Biochemist: The target is a sulfurtransferase, with this sequence: MSLIVEGREIALDKDGFLVDLSDWNEAVAEALARREELELEDEHREVLRLLREFYAEFQLSPATRPLIKYTALKLGPEKGNSMHLNRLFKGTPAKLAAKLAGLPKPSNCL

The starting binder is a nanobody: QVQLVESGGGLVQPGGSLRLSCAASGFNIRRYTLTWVRQAPGKGPEWIADILGGLSSIRDDSTKGRFTISRDNAKNTLYLQMTSLKPEDTALYYCTADDLSYPSPNGDYDYRGPGTQVTVSS

Modelled complex:
């Protein structure tokens, strides 16, 4: 499966995640969001940047609970809570945010 | 075998200081959210502080300015520095760890230590 972004062919796996994580940029993030019927806004973008920082430090995509905690520590409790993140990412914040940030699919997030 | 083992508790006079340690074995604390919790006699558990990566938070009430959380990844050890201790700080102090990728299905933590007793009394 693939996506065309600014004339480039971007490979996606069967779940819509990037096959090559280095393909990611802001235009790719916007295209991925449109596939999920989501208009990418600044509140989404700041969380995607946090996730990419998280991945750079830990070399993993976080589950929901540590994602919420990391967001609260970085952006404050008003943004680092399940209600806010579920609203932004259609009730699956760990999975959808990792997808839009061009990161690997997180493990089981129970 | 995975373990968390707390130490550094004891009997101390009001105004005193203690440094609690939580030594981890069987896993790398770098990949966990680490938390200090205390439980006073007849009370429920009370969150004190946690640390995730280079970021930490500590309760904003009676412990603010007196307690500091830190860790040493090379020693695989979490710390709680306590100063200006008060009788109200008397409790069993224990640490918990929760995985960044595979958090506990029950929503609390993967591992907990047996705790170290802190008693503040004249």
């Amino acid at each position: 499966m693939s996506l065309i972004v600014e004339g480039r062919e971007i490979a996606l796996d069967k779940d819509g995640f990037l096959v090559d994580l280095s393909d990611w940029n802001e235009a790719v993030a916007e295209a991925l969001a449109r596939r999920e019927e989501l208009e990418l806004e600044d509140e989404h973008r700041e969380v995607l940047r946090l996730l990419r920082e998280f991945y750079a430090e830990f070399q993993l995509s976080p589950a929901t609970r540590p994602l919420i905690k990391y967001t609260a520590l970085k952006l404050g409790p008003e943004k680092g809570n399940s209600m806010h993140l579920n609203r932004l990412f259609k009730g699956t914040p760990a999975k959808l945010a990792a997808k839009l940030a061009g990161l690997p699919k997180p493990s089981n997030c129970l | 075998q995975v373990q968390l083992v707390e130490s550094g508790g004891g009997l101390v006079q009001p105004g005193g200081s203690l440094r609690l340690s939580c030594a981890a074995s069987g896993f790398n604390i770098r990949r966990y959210t680490l938390t200090w919790v205390r439980q006073a006699p007849g009370k429920g558990p009370e969150w004190i502080a946690d640390i995730l990566g280079g970021l930490s938070s500590i309760r904003d009430d009676s412990t603010k300015g007196r307690f500091t959380i830190s860790r040493d990844n090379a020693k695989n050890t979490l710390y709680l520095q306590m100063t200006s201790l008060k009788p109200e700080d008397t409790a069993l102090y224990y640490c918990t760890a929760d995985d960044l990728s595979y958090p506990s299905p029950n929503g609390d933590y993967d591992y907990r230590g047996p705790g170290t007793q802190v008693t503040v009394s004249s």

How does it sit on the target?

Structural biologist: Every structure and binding outcome here is computed, and none is measured. Numbering is sequential along each chain, not by an antibody scheme.

In the binder's CDR2, L52 rests against target F58, K69 and Y70, L55 lies on target Y70, L73 and K74, and D50 forms a salt bridge with target K69. In CDR3, L100 nestles against target F54, F58 and P66 and shares a backbone hydrogen bond with target A63, which binder P103 also contacts. Binder Y102 hydrogen-bonds to target S107, while binder D98 and the backbone of G107 hold target R65. This design is our template until a mutant outranks it.

Biochemist: Binder S101, in CDR3, only grazes target L60, S61, A63, S107 and N108. In the model, does S101F tighten or loosen the complex?

Structural biologist: It loosens the modelled complex greatly. No reliable pose emerges, so there are no new contacts to read. A phenyl ring is probably too large for the space around the serine.

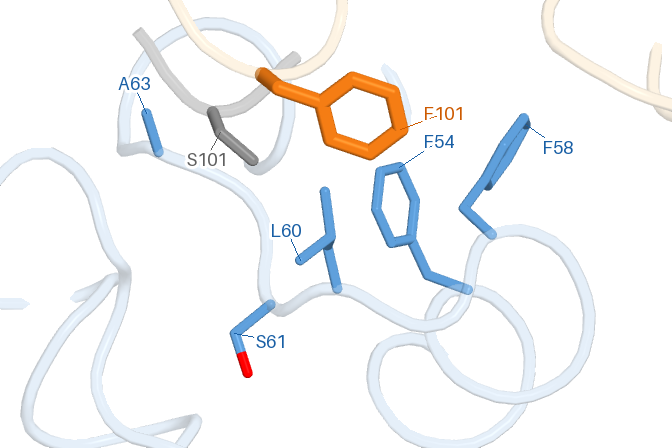
Binder S101F beside target F54, F58, L60, S61 and A63, with the old side chain in gray, the new one in orange and target residues in blue. These views use one predicted model apiece and draw its polar contacts as dashes; the description keeps to bonds found in a majority of the models.

Biochemist: Binder L52, in CDR2, sits against target F58, K69 and Y70. Does L52T tend to improve or spoil binding?

Structural biologist: It is predicted to spoil it badly, and the binder can't be placed with confidence. Threonine is shorter and more polar, so it likely can't cover those aromatic rings as leucine does.

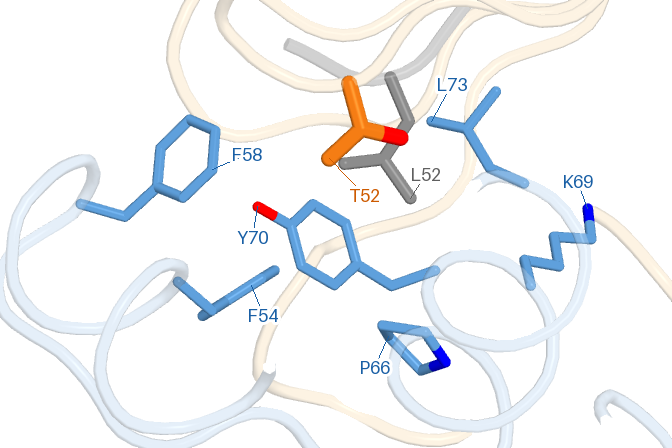
Binder L52T with target F54, F58, P66, K69, Y70 and L73.

Biochemist: In CDR3, binder Y102 leans on target S107 and hydrogen-bonds to it. Is Y102R bad news for binding?

Structural biologist: Neither good nor bad in the prediction, so the template stays. The arginine just brushes target A63 and N108, and binder P103 loses its packing against target A63. However, binder S101 settles against target L60, and binder D108 gains a backbone hydrogen bond to target R65. The gains may offset the losses.

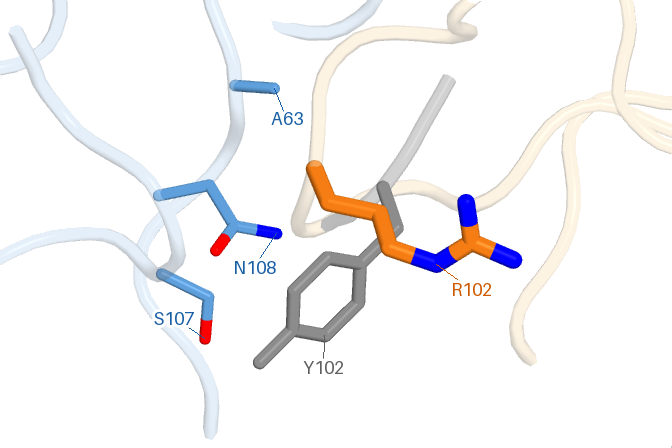
Binder Y102R with target A63, S107 and N108.

Biochemist: Back to binder L52, against target F58, K69 and Y70. Will L52D let the binder engage more strongly?

Structural biologist: No, far less strongly, according to the model, which finds no trustworthy pose. Aspartate could in principle pair with target K69, but binder D50 already does. As with threonine, the likely cost is lost hydrophobic contact, here compounded by burying a charge.

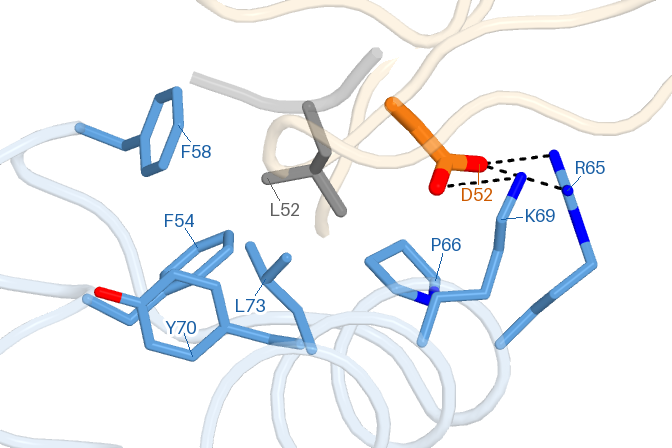
Binder L52D with target F54, F58, R65, P66, K69, Y70 and L73.

Biochemist: Binder L55, also in CDR2, lies across target Y70, L73 and K74. Does L55Y tighten or loosen the modelled complex?

Structural biologist: It loosens it in the model. Tyrosine keeps those partners and adds a hydrogen bond to target K74, so the contacts alone don't explain the drop. Perhaps a rigid ring fits this helix surface less well.

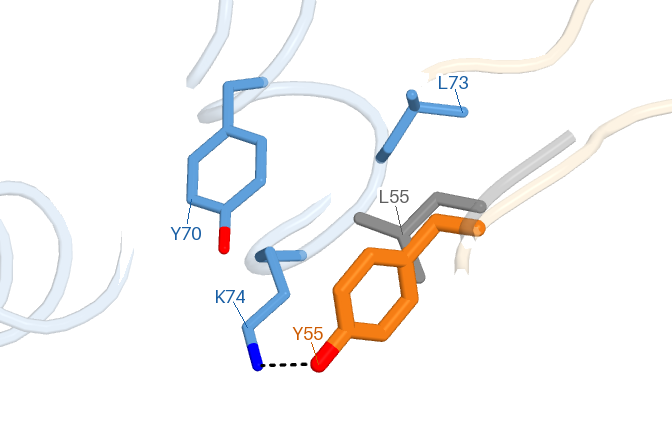
Binder L55Y with target Y70, L73 and K74.

Biochemist: Binder S101 still has only glancing contacts, around target L60 and S107. Does S101A improve or spoil binding?

Structural biologist: It improves predicted binding, and this mutant becomes the template. Alanine packs against target L60, and binder R30, in CDR1, gains a hydrogen bond to the backbone of target E57. A methyl group probably suits the neighbouring leucine better than a hydroxyl does, without phenylalanine's bulk.

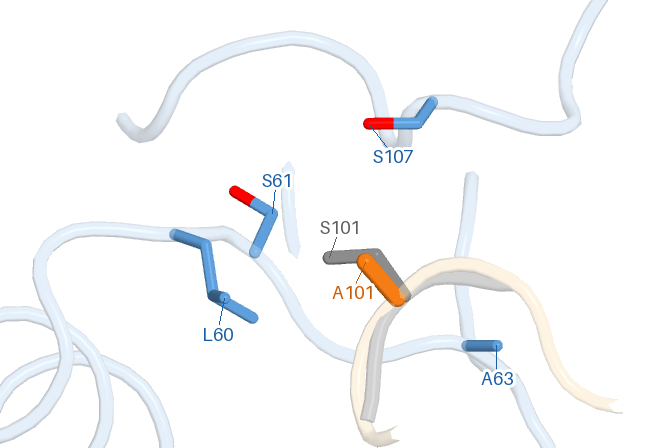
Binder S101A with target L60, S61, A63 and S107.

Biochemist: Binder S57, in CDR2, scarcely reaches target L73. Is S57Y bad news?

Structural biologist: Yes, it's bad news for predicted binding. The ring does lie against target L73, but the bond from binder R30 to target E57 disappears. Making room for tyrosine may shift the binder at the expense of contacts elsewhere.

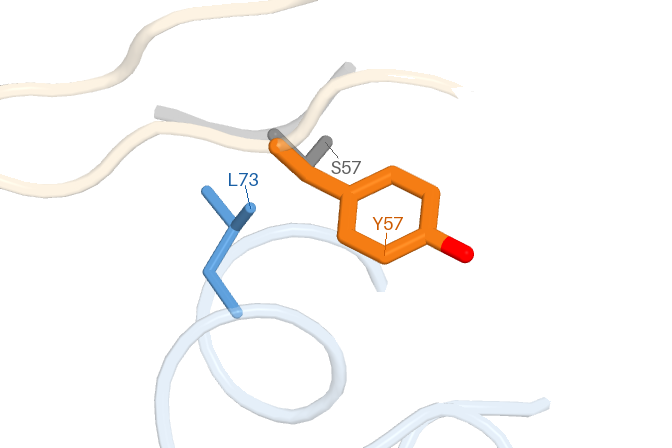
Binder S57Y with target L73.

Biochemist: Its neighbour, binder S56, also skims target L73. Will S56T give stronger engagement?

Structural biologist: No, the expected strength is about the same, so serine stays. Threonine skims that leucine too, and its extra methyl apparently finds little to do.

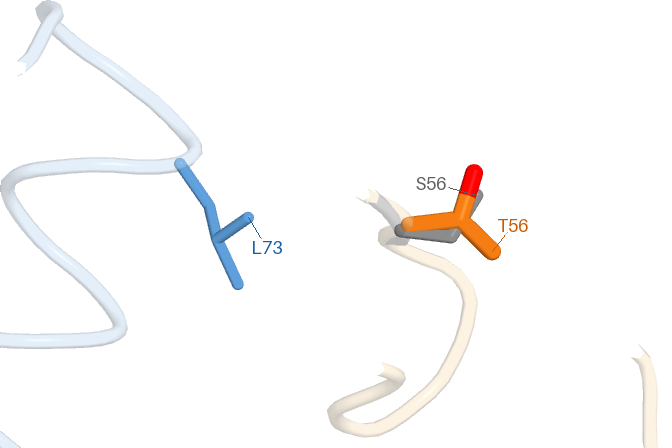
Binder S56T with target L73.

Biochemist: Binder D98, in CDR3, makes a salt bridge with target R65. Does D98E tighten or loosen the complex?

Structural biologist: It tightens the computed complex, and the substitution joins S101A in the template. Glutamate keeps the salt bridge and also packs against the arginine. Its extra methylene likely lets the side chains lie together while their charges stay paired.

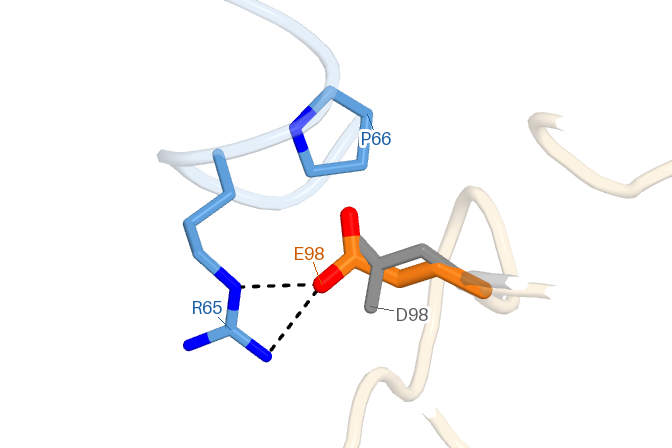
Binder D98E with target R65 and P66.

Biochemist: Next door, binder D99 has only marginal contact with target P66. Does D99N tend to improve or spoil binding?

Structural biologist: It seems to do neither in the prediction, and isn't kept. Asparagine is just as marginal there, which suggests this charge matters little to the interface.

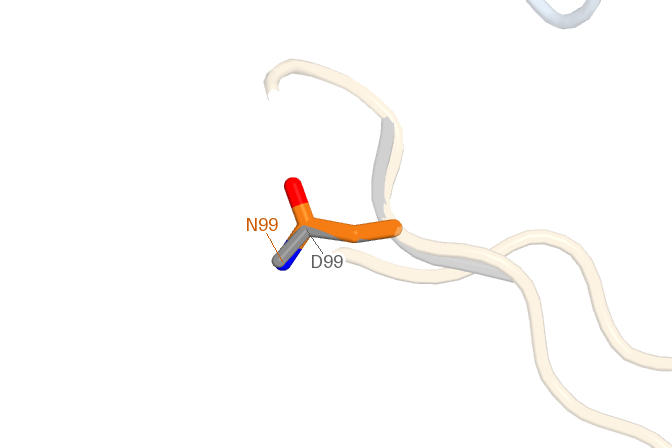
Binder D99N, with no target residue close enough to be drawn.

Biochemist: The template retains L52 against target F58, K69 and Y70. Is L52F bad news?

Structural biologist: Yes, very bad news for modelled binding. Phenylalanine keeps those partners and also reaches target F54 and L73, but touching more needn't mean fitting better. Taken with threonine and aspartate, it suggests a site that needs both leucine's hydrophobicity and its size and shape.

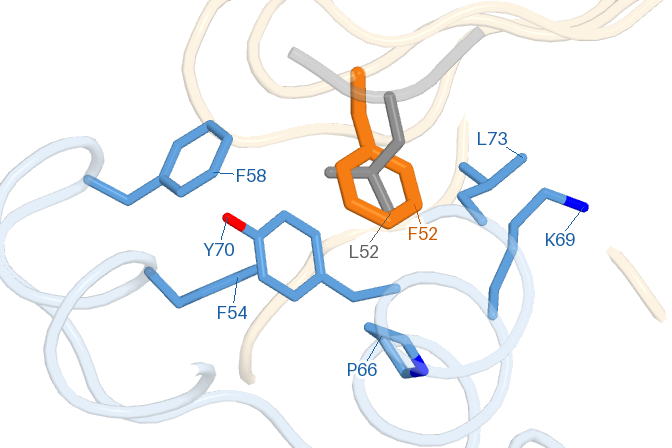
Binder L52F with target F54, F58, P66, K69, Y70 and L73.

Biochemist: Binder A101 now rests on target L60. Will A101L let the binder engage more strongly?

Structural biologist: No, much less strongly, the model says. Leucine contacts target L60 and S107, and binder P103 now meets target P66. I infer that the larger side chain pushes CDR3 into a less favorable position.

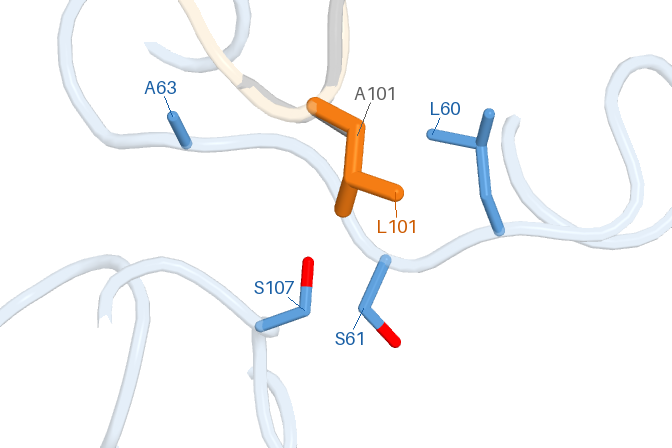
Binder A101L with target L60, S61, A63 and S107.

Biochemist: And A101I, replacing that same alanine beside target L60? Is the complex tighter or looser?

Structural biologist: Far looser, as computed, so alanine stays. Isoleucine still lies on target L60, while binder L52 picks up target L73 and binder P103 picks up target P66. Phenylalanine, leucine and isoleucine differ in shape yet all fare poorly here, which points to a size limit.

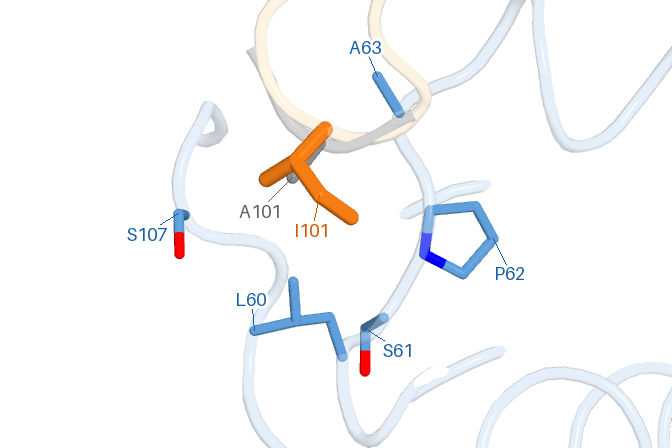
Binder A101I with target L60, S61, P62, A63 and S107.

Biochemist: Binder L55 spans target Y70, L73 and K74. Does L55A improve or spoil binding?

Structural biologist: It is expected to spoil it. Alanine keeps only the packing with target L73, probably because it is too short to reach the others. Since tyrosine also ranks lower, a medium aliphatic side chain seems to fit best.

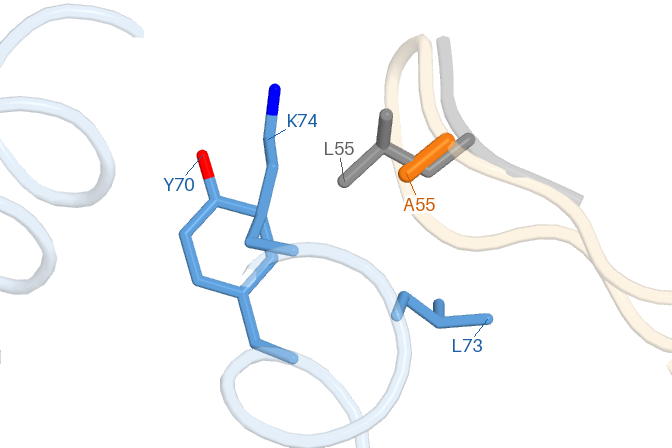
Binder L55A with target Y70, L73 and K74.

Biochemist: Binder R31, in CDR1, hydrogen-bonds to the backbone of target F58. Is R31Y bad news?

Structural biologist: No, it's good news for predicted binding, and it enters the template. Tyrosine gives up that bond and only brushes target F58 and L60, so the contacts don't account for the gain. An uncharged ring may be more comfortable than arginine beside those nonpolar residues.

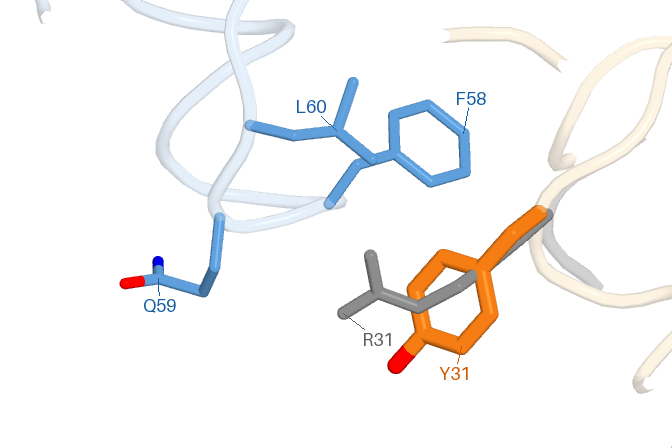
Binder R31Y with target F58, Q59 and L60.

Biochemist: Binder D108, in CDR3, lightly touches target R65. Will D108G let the binder engage more strongly?

Structural biologist: No, about as strongly in the model, and the template is unchanged. Glycine's contact with the arginine is similarly faint. The aspartate apparently contributes little, despite the opposite charge nearby.

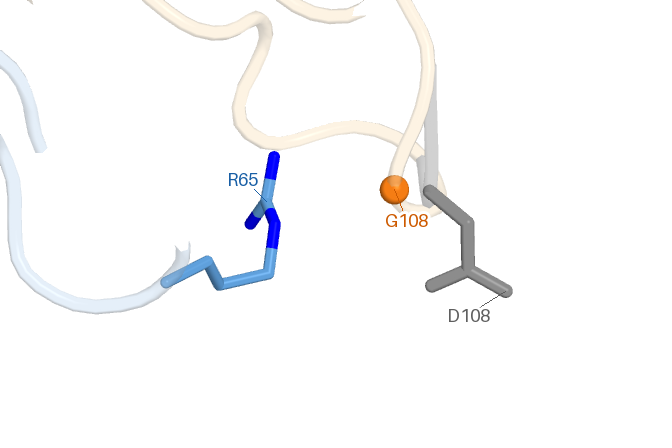
Binder D108G with target R65.

Biochemist: Which design ranks highest overall?

Structural biologist: The one carrying R31Y, D98E and S101A: QVQLVESGGGLVQPGGSLRLSCAASGFNIRYYTLTWVRQAPGKGPEWIADILGGLSSIRDDSTKGRFTISRDNAKNTLYLQMTSLKPEDTALYYCTAEDLAYPSPNGDYDYRGPGTQVTVSS

It is predicted to bind far better than the start, with a confidently modelled interface. The main starting contacts persist, alongside the added packing at target L60 and R65 and the bond from binder R30 to target E57. It also shows backbone hydrogen bonds from binder A101 to target N108 and from binder S104 to target R65.

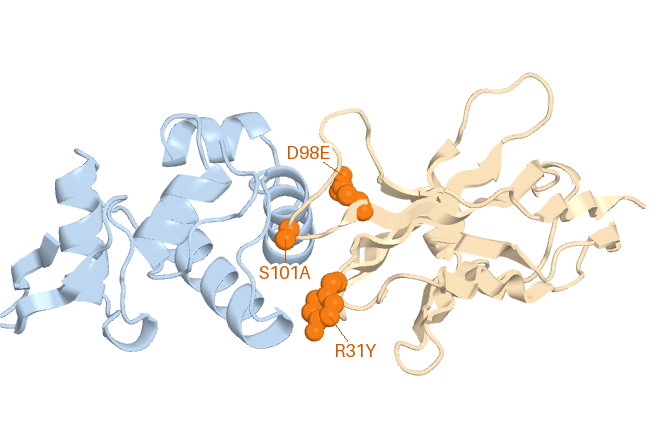
The whole final complex, with the target in pale blue, the binder in pale orange and side chains that differ from the start as orange spheres.

Biochemist: So what does this target want from a binder?

Structural biologist: The predictions favor closely fitted aliphatic side chains on its helical face, with acids paired to its basic residues. That means leucine at binder 52 and 55, and glutamate over aspartate at binder 98, facing target R65. They also favor a small, nonpolar alanine at binder 101, against target L60, and tyrosine over arginine at binder 31, for less clear reasons. Binder L100, on target F54, F58 and P66, and binder D50, paired with target K69, look central too, though no mutant tests them.

Binder positions 56, 99, 102 and 108 tolerate the substitutions tried, without gain. The predictions argue most strongly against bulk at binder 101 and against short polar or aromatic residues at 52. They also disfavor alanine or tyrosine at 55 and tyrosine at 57. Several of those mutants add contacts and still rank lower, so a side chain's fit appears to count for more than how much it touches.